Reading a nanobody's designed interface with a glutaredoxin-family protein, one change at a time

The target is a glutaredoxin family protein from the Cyanobacteriota/Melainabacteria group; glutaredoxins are small proteins that carry out thiol redox chemistry. The binder is a nanobody of 123 residues. Both chains are numbered sequentially from their first residue, so the nanobody numbers do not follow an antibody scheme.

Target sequence: MNCFSVFEKLWQRLKPQVESSRFAGFDLTKQPDELVLYKFDRCIFCQRVMGFIRQHQLPVSYRDVQETPAYRQELFQLTGRTQVPCLVIDGQPMLESADIVAYLRHIYVSADKPTHAS

Starting nanobody: QVQLQESGGGLVQAGGSLRLSCTASGRTSSIGLVGWFRQAPGKEREFVATVIWGNGNTDYADSVKGRFTISRDNAKNTVYLQMNSLKPEDTAVYYCAALAYKGPDSDDPEAYWGQGTQVTVSS

Predicted starting complex, target first:
């Protein structure tokens, strides 16, 4: 039995634990009570997240860090950085637009394996 | 997207101990599993141990259970293989490997491999 077959078999057996820990530190067993996205409109990474939120009509409140400078200070206090987009999930920040979209898709759009036919 | 660098290999007497390290860089948030494999001269590469990146749960090949321990240091993106009670048959090139999601919407893992580190156990 070659090592790829063993590694693939391990992945399939361990997949429930791998998936449940995919976004380490975030509860994936329930929908959050509050979602706040720190962003500004011309940020291309923010546009990807906001596009996904709009497409699926997700319950996310926006805090624009360019229109309201106080939100930039809040973001710095939360993360130690001014990086946007940042999704705050029940008070816990998540950075990186790709992770944010994957989290939102997992919680609100698909509880099962996504279909990749396109 | 993921780079792996092993260290810690060397020469050790039978009964001795050695700790291997594997440091991950790049898109480490996509990693699901990290494991160690080994290849002795003239043999196929074989599984040694694995750890789930997110929660630290482990699994081992029967040949190393009770002697080897795999662990993860959350702060350093590093996986360790503590090898105790080493035997000459443990002599091999040890490879760190990761299975990482190809993208945020993909269930499909992709494998990434380190360059290998030599472990030699003398009798």
């Amino acid at each position: 039995m070659n090592c790829f077959s063993v590694f693939e078999k391990l992945w399939q057996r361990l997949k429930p634990q791998v998936e449940s820990s995919r976004f380490a530190g975030f509860d994936l067993t329930k929908q959050p009570d509050e979602l706040v996205l720190y962003k500004f409109d011309r940020c291309i990474f923010c546009q990807r997240v906001m596009g996904f939120i709009r497409q699926h009509q997700l319950p996310v409140s926006y805090r624009d860090v360019q229109e309201t400078p106080a939100y930039r200070q809040e973001l710095f206090q939360l993360t130690g950085r001014t990086q946007v987009p940042c999704l705050v999930i029940d008070g816990q920040p998540m950075l990186e637009s790709a992770d944010i979209v994957a989290y939102l898709r997992h919680i609100y759009v698909s509880a099962d394996k996504p279909t990749h036919a396109s | 997207q993921v780079q792996l660098q092993e260290s810690g290999g060397g020469l050790v007497q039978a009964g001795g101990s050695l700790r291997l390290s594997c440091t991950a860089s790049g898109r480490t948030s996509s990693i699901g599993l990290v494991g160690w494999f080994r290849q002795a001269p003239g043999k196929e590469r074989e599984f040694v141990a694995t750890v789930i990146w997110g929660n630290g749960n482990t699994d081992y090949a029967d040949s190393v259970k009770g002697r080897f321990t795999i662990s993860r240091d959350n702060a350093k993106n590093t996986v360790y293989l503590q090898m105790n009670s080493l035997k000459p048959e443990d002599t091999a090139v040890y490879y760190c490997a990761a299975l990482a999601y190809k993208g945020p919407d993909s269930d499909d893992p992709e494998a990434y491999w380190g360059q290998g580190t030599q472990v030699t156990v003398s009798s």

The site is mostly helical and has two characters. One part is greasy, built from the target's Phe4, Phe7, Leu10, Trp11, Leu14 and Val18. Around it lies a charged rim, with Arg13, Arg22, Arg48 and Asp99 on helices and Arg81 and Glu96 in loops. In the starting model, the nanobody's Leu33, Ile52, Leu99 and Tyr101 cover much of the greasy part, while its Asp59 forms a salt bridge with the target's Arg13. No binding measurement supports anything below: the structures and the verdicts alike are computed predictions.

Each variant changes one residue of the template, which is the best design so far. A change is carried forward only when the variant is predicted to improve on that template.

1. What happens if a CDR1 isoleucine loses one carbon, as in I31V? The change is predicted to be neutral, and the template stays as it is. Ile31 has no steady contact with the target in the model, and neither does Val31. Both side chains are greasy and similar in size, so a small trim away from the contact surface probably has little to act on.

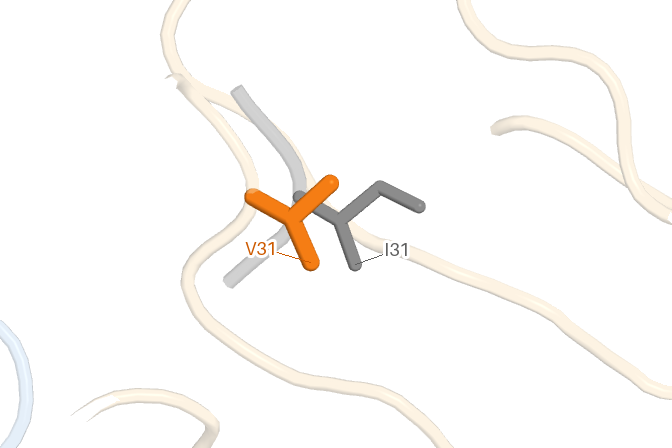
Close-up of I31V, with the old side chain in gray, the new one in orange and the target in blue; no target residue is close enough to be drawn. The close-ups each come from a single predicted structure, whose polar contacts are dashed; the description keeps to bonds found in a majority of the models.

2. Can the CDR2 residue Ile52 be replaced by a long, positively charged side chain, I52R? This one is predicted to be deleterious, so Ile52 stays. In the template, Ile52 packs against the target's Leu14, Gln17 and Val18, a largely greasy patch. The variant has no reliable modelled placement, so its contacts cannot be compared directly. A likely reason for the loss is that arginine's charge is poorly suited to a spot where isoleucine rests on Leu14 and Val18.

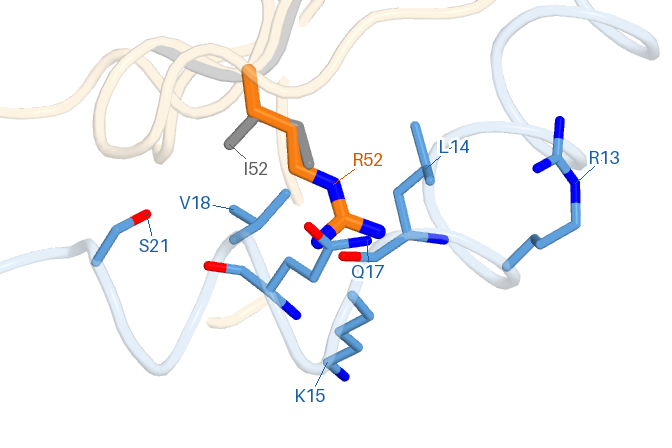
Close-up of I52R, with the variant laid onto the earlier design's pose, near the target's Arg13, Leu14, Lys15, Gln17, Val18 and Ser21.

3. Two positions along in CDR2, what does G54R do by giving a bare glycine a long, charged side chain? It is predicted to be beneficial, and Arg54 joins the template. Gly54 makes only a glancing contact with the target's Ser21. Arg54 reaches further: it packs on Arg22, hydrogen-bonds to that residue's backbone and forms a salt bridge with Asp99. Elsewhere, the nanobody's Arg27 and Ser29 both pick up contacts with the target's Glu96, while Tyr101 no longer packs on Val18. The gain probably owes something to pairing a positive side chain with the negative Asp99, although the shifts elsewhere may contribute too.

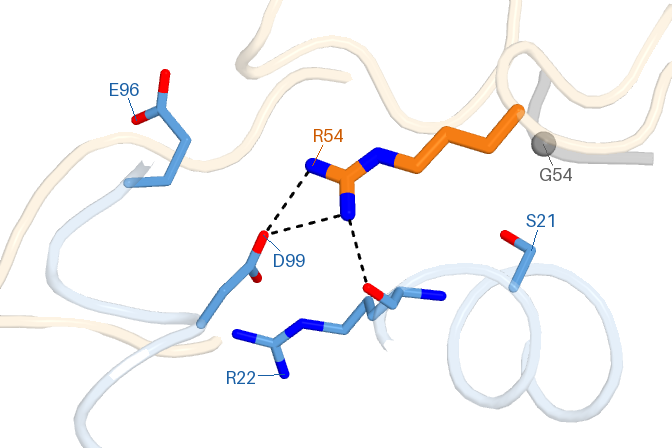
Close-up of G54R, near the target's Ser21, Arg22, Glu96 and Asp99.

4. Would a larger, polar side chain do more at the end of CDR3, in A111Q? The answer is a neutral prediction, and Ala111 is kept. Alanine and glutamine both pack on the target's Phe4 and Phe7. The model also shows some exchanges further away, with Tyr101 regaining Val18 and Pro104 losing Arg48. Glutamine is bigger, but its polar end has no obvious partner in a pair of phenylalanines, which may be why the extra atoms bring no predicted gain.

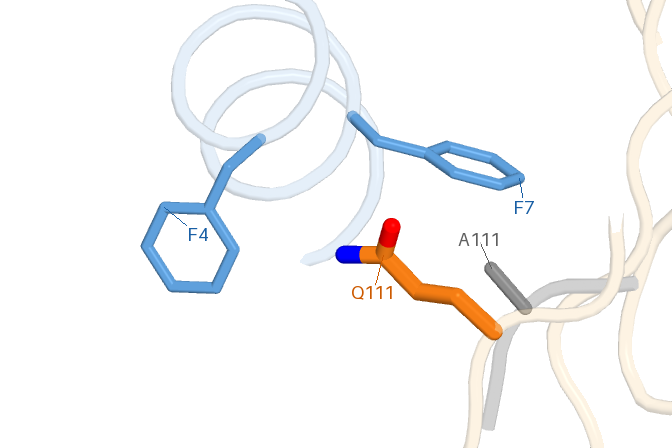
Close-up of A111Q, near the target's Phe4 and Phe7.

5. What if the CDR2 residue Asn57 becomes arginine, N57R? The modelled interaction is essentially unchanged, so Asn57 remains. In the current template, Asn57 only brushes the target's Gln17, and Arg57 does the same. Gln17 is uncharged, so it offers the new positive charge no salt bridge, and that fits the flat result.

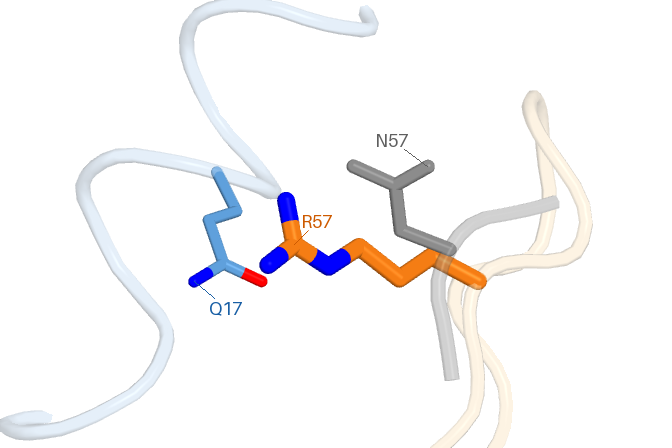
Close-up of N57R, near the target's Gln17.

6. Does an acidic residue in CDR3 benefit from one more carbon, in D107E? This variant is also predicted to be neutral, and Asp107 stays in the template. Asp107 forms a salt bridge with the target's Arg22 in the template model. Glu107 keeps the negative charge but loses that pairing, and instead lies loosely against Glu19, which is also negative. On contacts alone one might expect a penalty. None is predicted, and the model does not show what makes up for the lost pair.

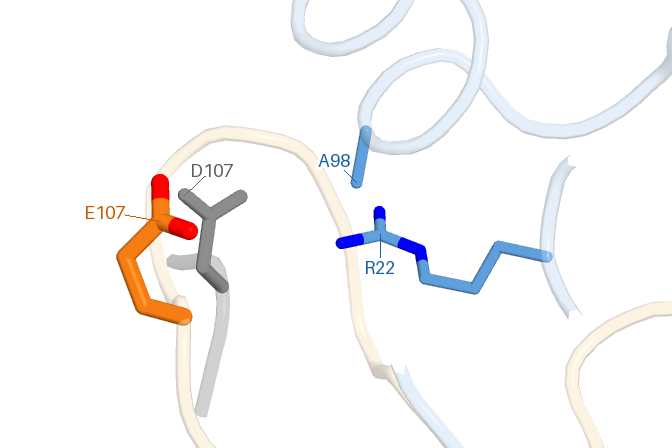
Close-up of D107E, near the target's Arg22 and Ala98.

7. How much does the negative charge matter at CDR2 residue 59, where D59Q removes it? By this prediction, not measurably: the change is neutral, and Asp59 is retained. The aspartate's salt bridge with the target's Arg13 gives way to a hydrogen bond from Gln59 to the same arginine, along with new packing on Leu14. Further off, Tyr101 gains a hydrogen bond to Glu19 and Leu33 loses Phe7. Glutamine is polar enough to keep Arg13 as a partner, which may offset the missing charge.

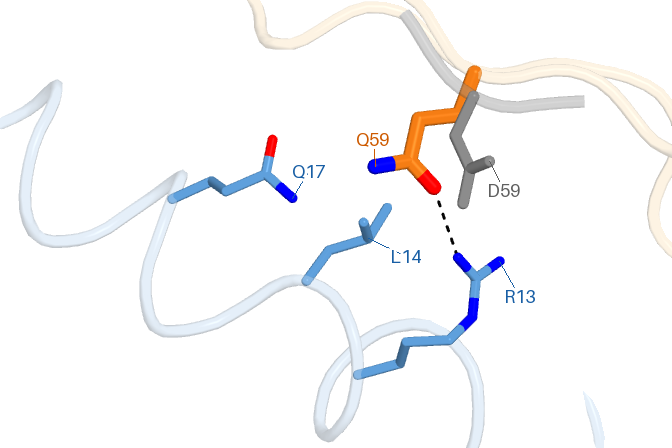
Close-up of D59Q, near the target's Arg13, Leu14 and Gln17.

8. Back at CDR2 residue 52, is another greasy side chain of the same size an acceptable stand-in, as in I52L? It is predicted to be deleterious, and isoleucine keeps its place. In this template Ile52 packs on the target's Gln17 and Val18. The leucine variant, like the arginine one, has no dependable modelled placement. Leucine matches isoleucine in size and greasiness but branches at a different point, so side-chain shape, and not greasiness alone, seems to matter here.

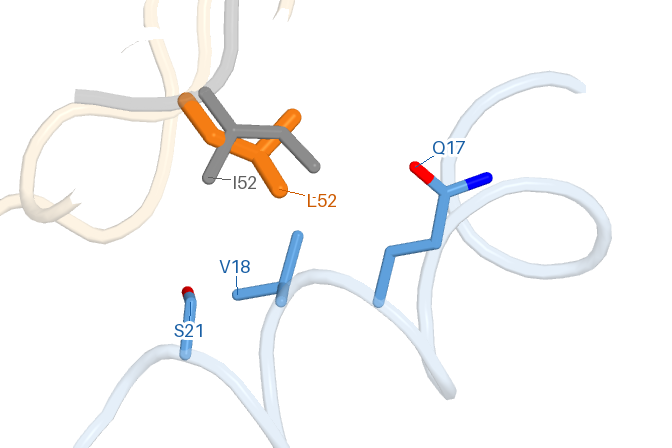
Close-up of I52L, near the target's Gln17, Val18 and Ser21.

9. What does R27H do in CDR1, where a long, charged side chain gives way to a shorter one? The prediction is neutral, and Arg27 remains. Arg27 has a salt bridge with the target's Glu96, whereas His27 has no steady contact with the target at all. Losing a salt bridge without a predicted cost suggests that this pair adds little in this model, perhaps because such an exposed charge pair also gives up contact with water.

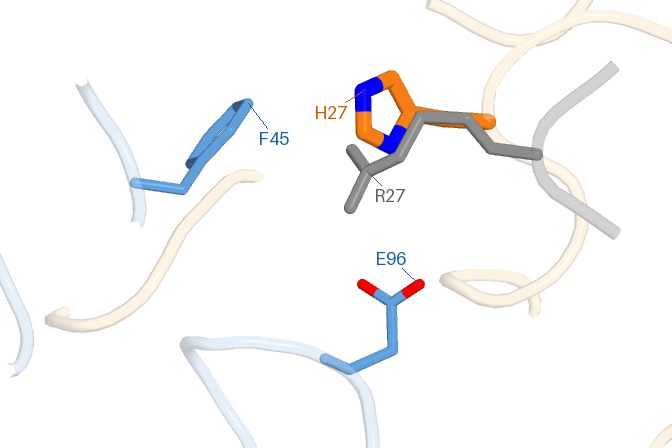
Close-up of R27H, near the target's Phe45 and Glu96.

10. Could a large aromatic ring at residue 52 cover more of the greasy patch, in I52Y? The variant is predicted to be strongly deleterious, so Ile52 stays once more. The template's contacts with Gln17 and Val18 are the ones to preserve, and again the model gives the variant no trustworthy position. Tyrosine is much bulkier than isoleucine and carries a polar hydroxyl, so it may simply not fit. With arginine, leucine and tyrosine all predicted to be worse, this position looks demanding.

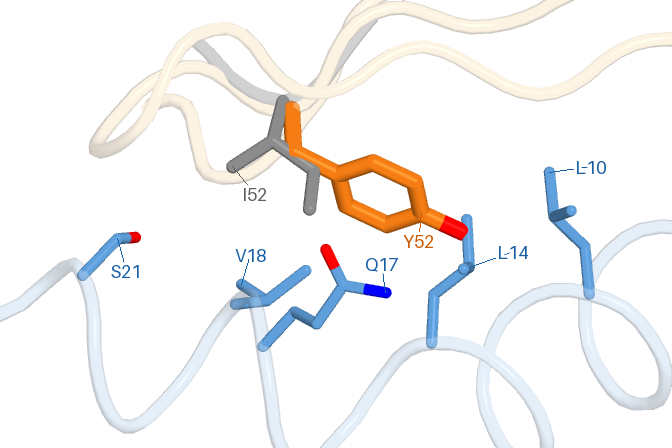
Close-up of I52Y, with the variant laid onto the earlier design's pose, near the target's Leu10, Leu14, Gln17, Val18 and Ser21.

11. CDR1 has a glycine at residue 32; what does a greasy side chain do there, in G32L? It is predicted to be beneficial, and Leu32 joins Arg54 in the template. Gly32 hardly meets the target's Val18, while Leu32 packs against it. Tyr101 also gains a hydrogen bond to Arg22 and packing on Glu96 and Ala98, though Leu33 loses Leu14 and Pro104 loses Arg48. The plainest explanation is that leucine gives the greasy Val18 a greasy partner where glycine has no side chain to offer.

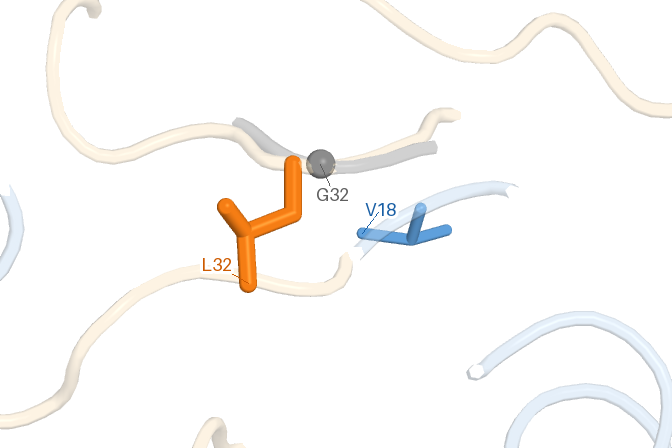
Close-up of G32L, near the target's Val18.

12. Can the CDR3 residue Tyr101 give up its ring for a positive charge, in Y101R? The modelled interaction comes out about as strong as before, so Tyr101 is kept. The tyrosine hydrogen-bonds to the target's Arg22 and Asp99 and packs on Glu96, Ala98 and Asp99. The arginine makes a salt bridge with Asp99 but sits close to Arg22, which has the same charge. Attraction to one neighbour and repulsion from the other may roughly cancel. Several contacts elsewhere change as well, some gained and some lost.

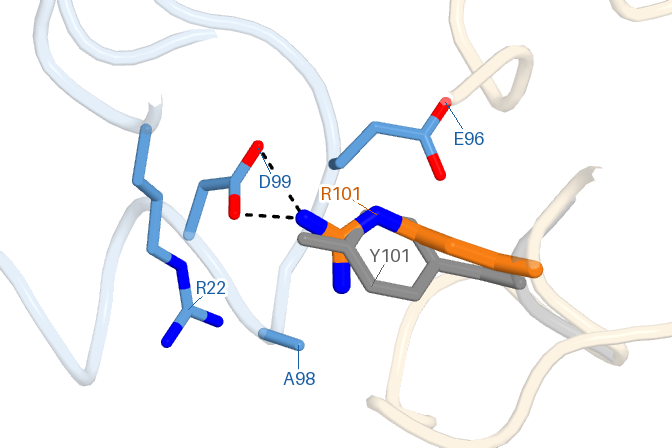
Close-up of Y101R, near the target's Arg22, Glu96, Ala98 and Asp99.

13. Residue 54 in CDR2 is now arginine; what if it becomes the shorter, uncharged asparagine, R54N? The change is predicted to be beneficial, and Asn54 replaces Arg54 in the template, alongside Leu32. The arginine's salt bridge with the target's Asp99 disappears, as does its hydrogen bond to the backbone of Arg22. Asn54 packs on Ser21 and Arg22 instead. Meanwhile, the backbones of Ser29 and Ile31 gain hydrogen bonds to Arg22, and Leu32 adds packing on Trp11. One plausible reason is that asparagine still covers this spot, as glycine could not, without placing a second positive charge beside Arg22.

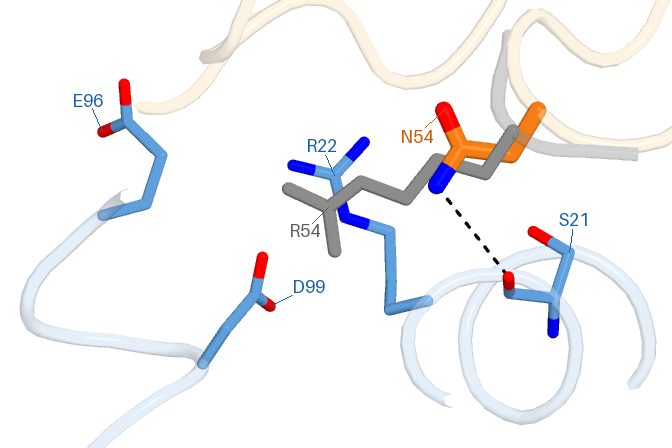
Close-up of R54N, near the target's Ser21, Arg22, Glu96 and Asp99.

14. What follows from removing a negative charge late in CDR3, with E110S? The variant is predicted to be neutral, and Glu110 stays. Neither the glutamate nor the serine has a steady contact with the target. With no partner for the charge in the model, there is little for its removal to disturb.

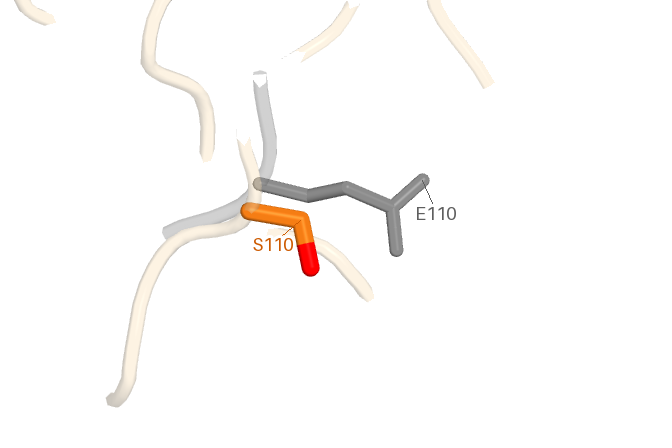
Close-up of E110S; no target residue is close enough to be drawn.

15. Asn57 in CDR2 tolerated arginine in an earlier template; how does it take an aromatic ring, in N57Y? This change is predicted to be strongly deleterious, and Asn57 remains. Tyr57 actually packs on the target's Gln17, which asparagine only grazes. The costs appear elsewhere: the backbone hydrogen bonds from Ser29 and Ile31 to Arg22 are lost, and so is Leu32's packing on Trp11. Since arginine is also large, size alone does not explain the drop; the rigid ring may be harder to accommodate than a flexible chain.

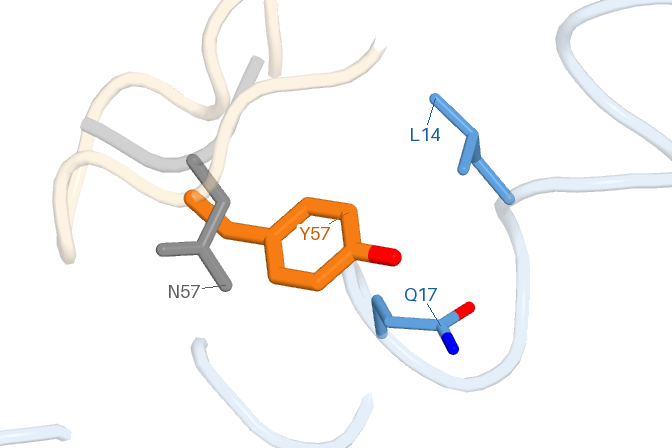
Close-up of N57Y, near the target's Leu14 and Gln17.

The best design therefore carries two changes from the start, G32L and G54N. Its modelled interaction is predicted to be much stronger than the starting design's, though confidence in the interface itself is only moderate.

Final nanobody: QVQLQESGGGLVQAGGSLRLSCTASGRTSSILLVGWFRQAPGKEREFVATVIWNNGNTDYADSVKGRFTISRDNAKNTVYLQMNSLKPEDTAVYYCAALAYKGPDSDDPEAYWGQGTQVTVSS

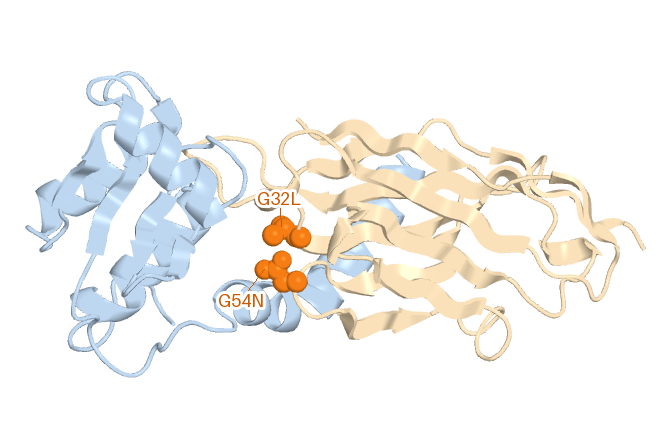
The whole final complex, with the target in pale blue, the binder in pale orange and the side chains that differ from the start shown as orange spheres.

What does this target want from a binder? The predictions favor a greasy centre. In the final model, the nanobody's Leu32, Leu33, Ile52 and Leu99 cover the target's Phe7, Trp11, Leu14 and Val18 between them. Residue 52 is the strictest position tried: keep isoleucine, and avoid arginine, leucine and especially tyrosine. At residue 32, a greasy leucine is favored over glycine.

Near the target's Arg22, residue 54 favors a side chain over none, with compact, neutral asparagine ahead of arginine and arginine ahead of glycine. Contacts elsewhere shifted with each of these changes, so the local chemistry may be only part of the story. At residue 57, asparagine is a sound choice and tyrosine is best avoided; arginine looked harmless, but in an earlier template.

The charged rim is more forgiving. Asp59 pairs with the target's Arg13, yet glutamine is predicted to serve as well. Arg27 and Asp107 also form salt bridges in the final model, but losing the pairing at either position carried no predicted penalty when it was tried. Tyr101 can likewise become arginine at no predicted cost. The broader lesson is to protect the greasy contacts first, fill bare glycines that face the target with side chains that suit their neighbours, and not to assume that an added contact or salt bridge means stronger predicted binding.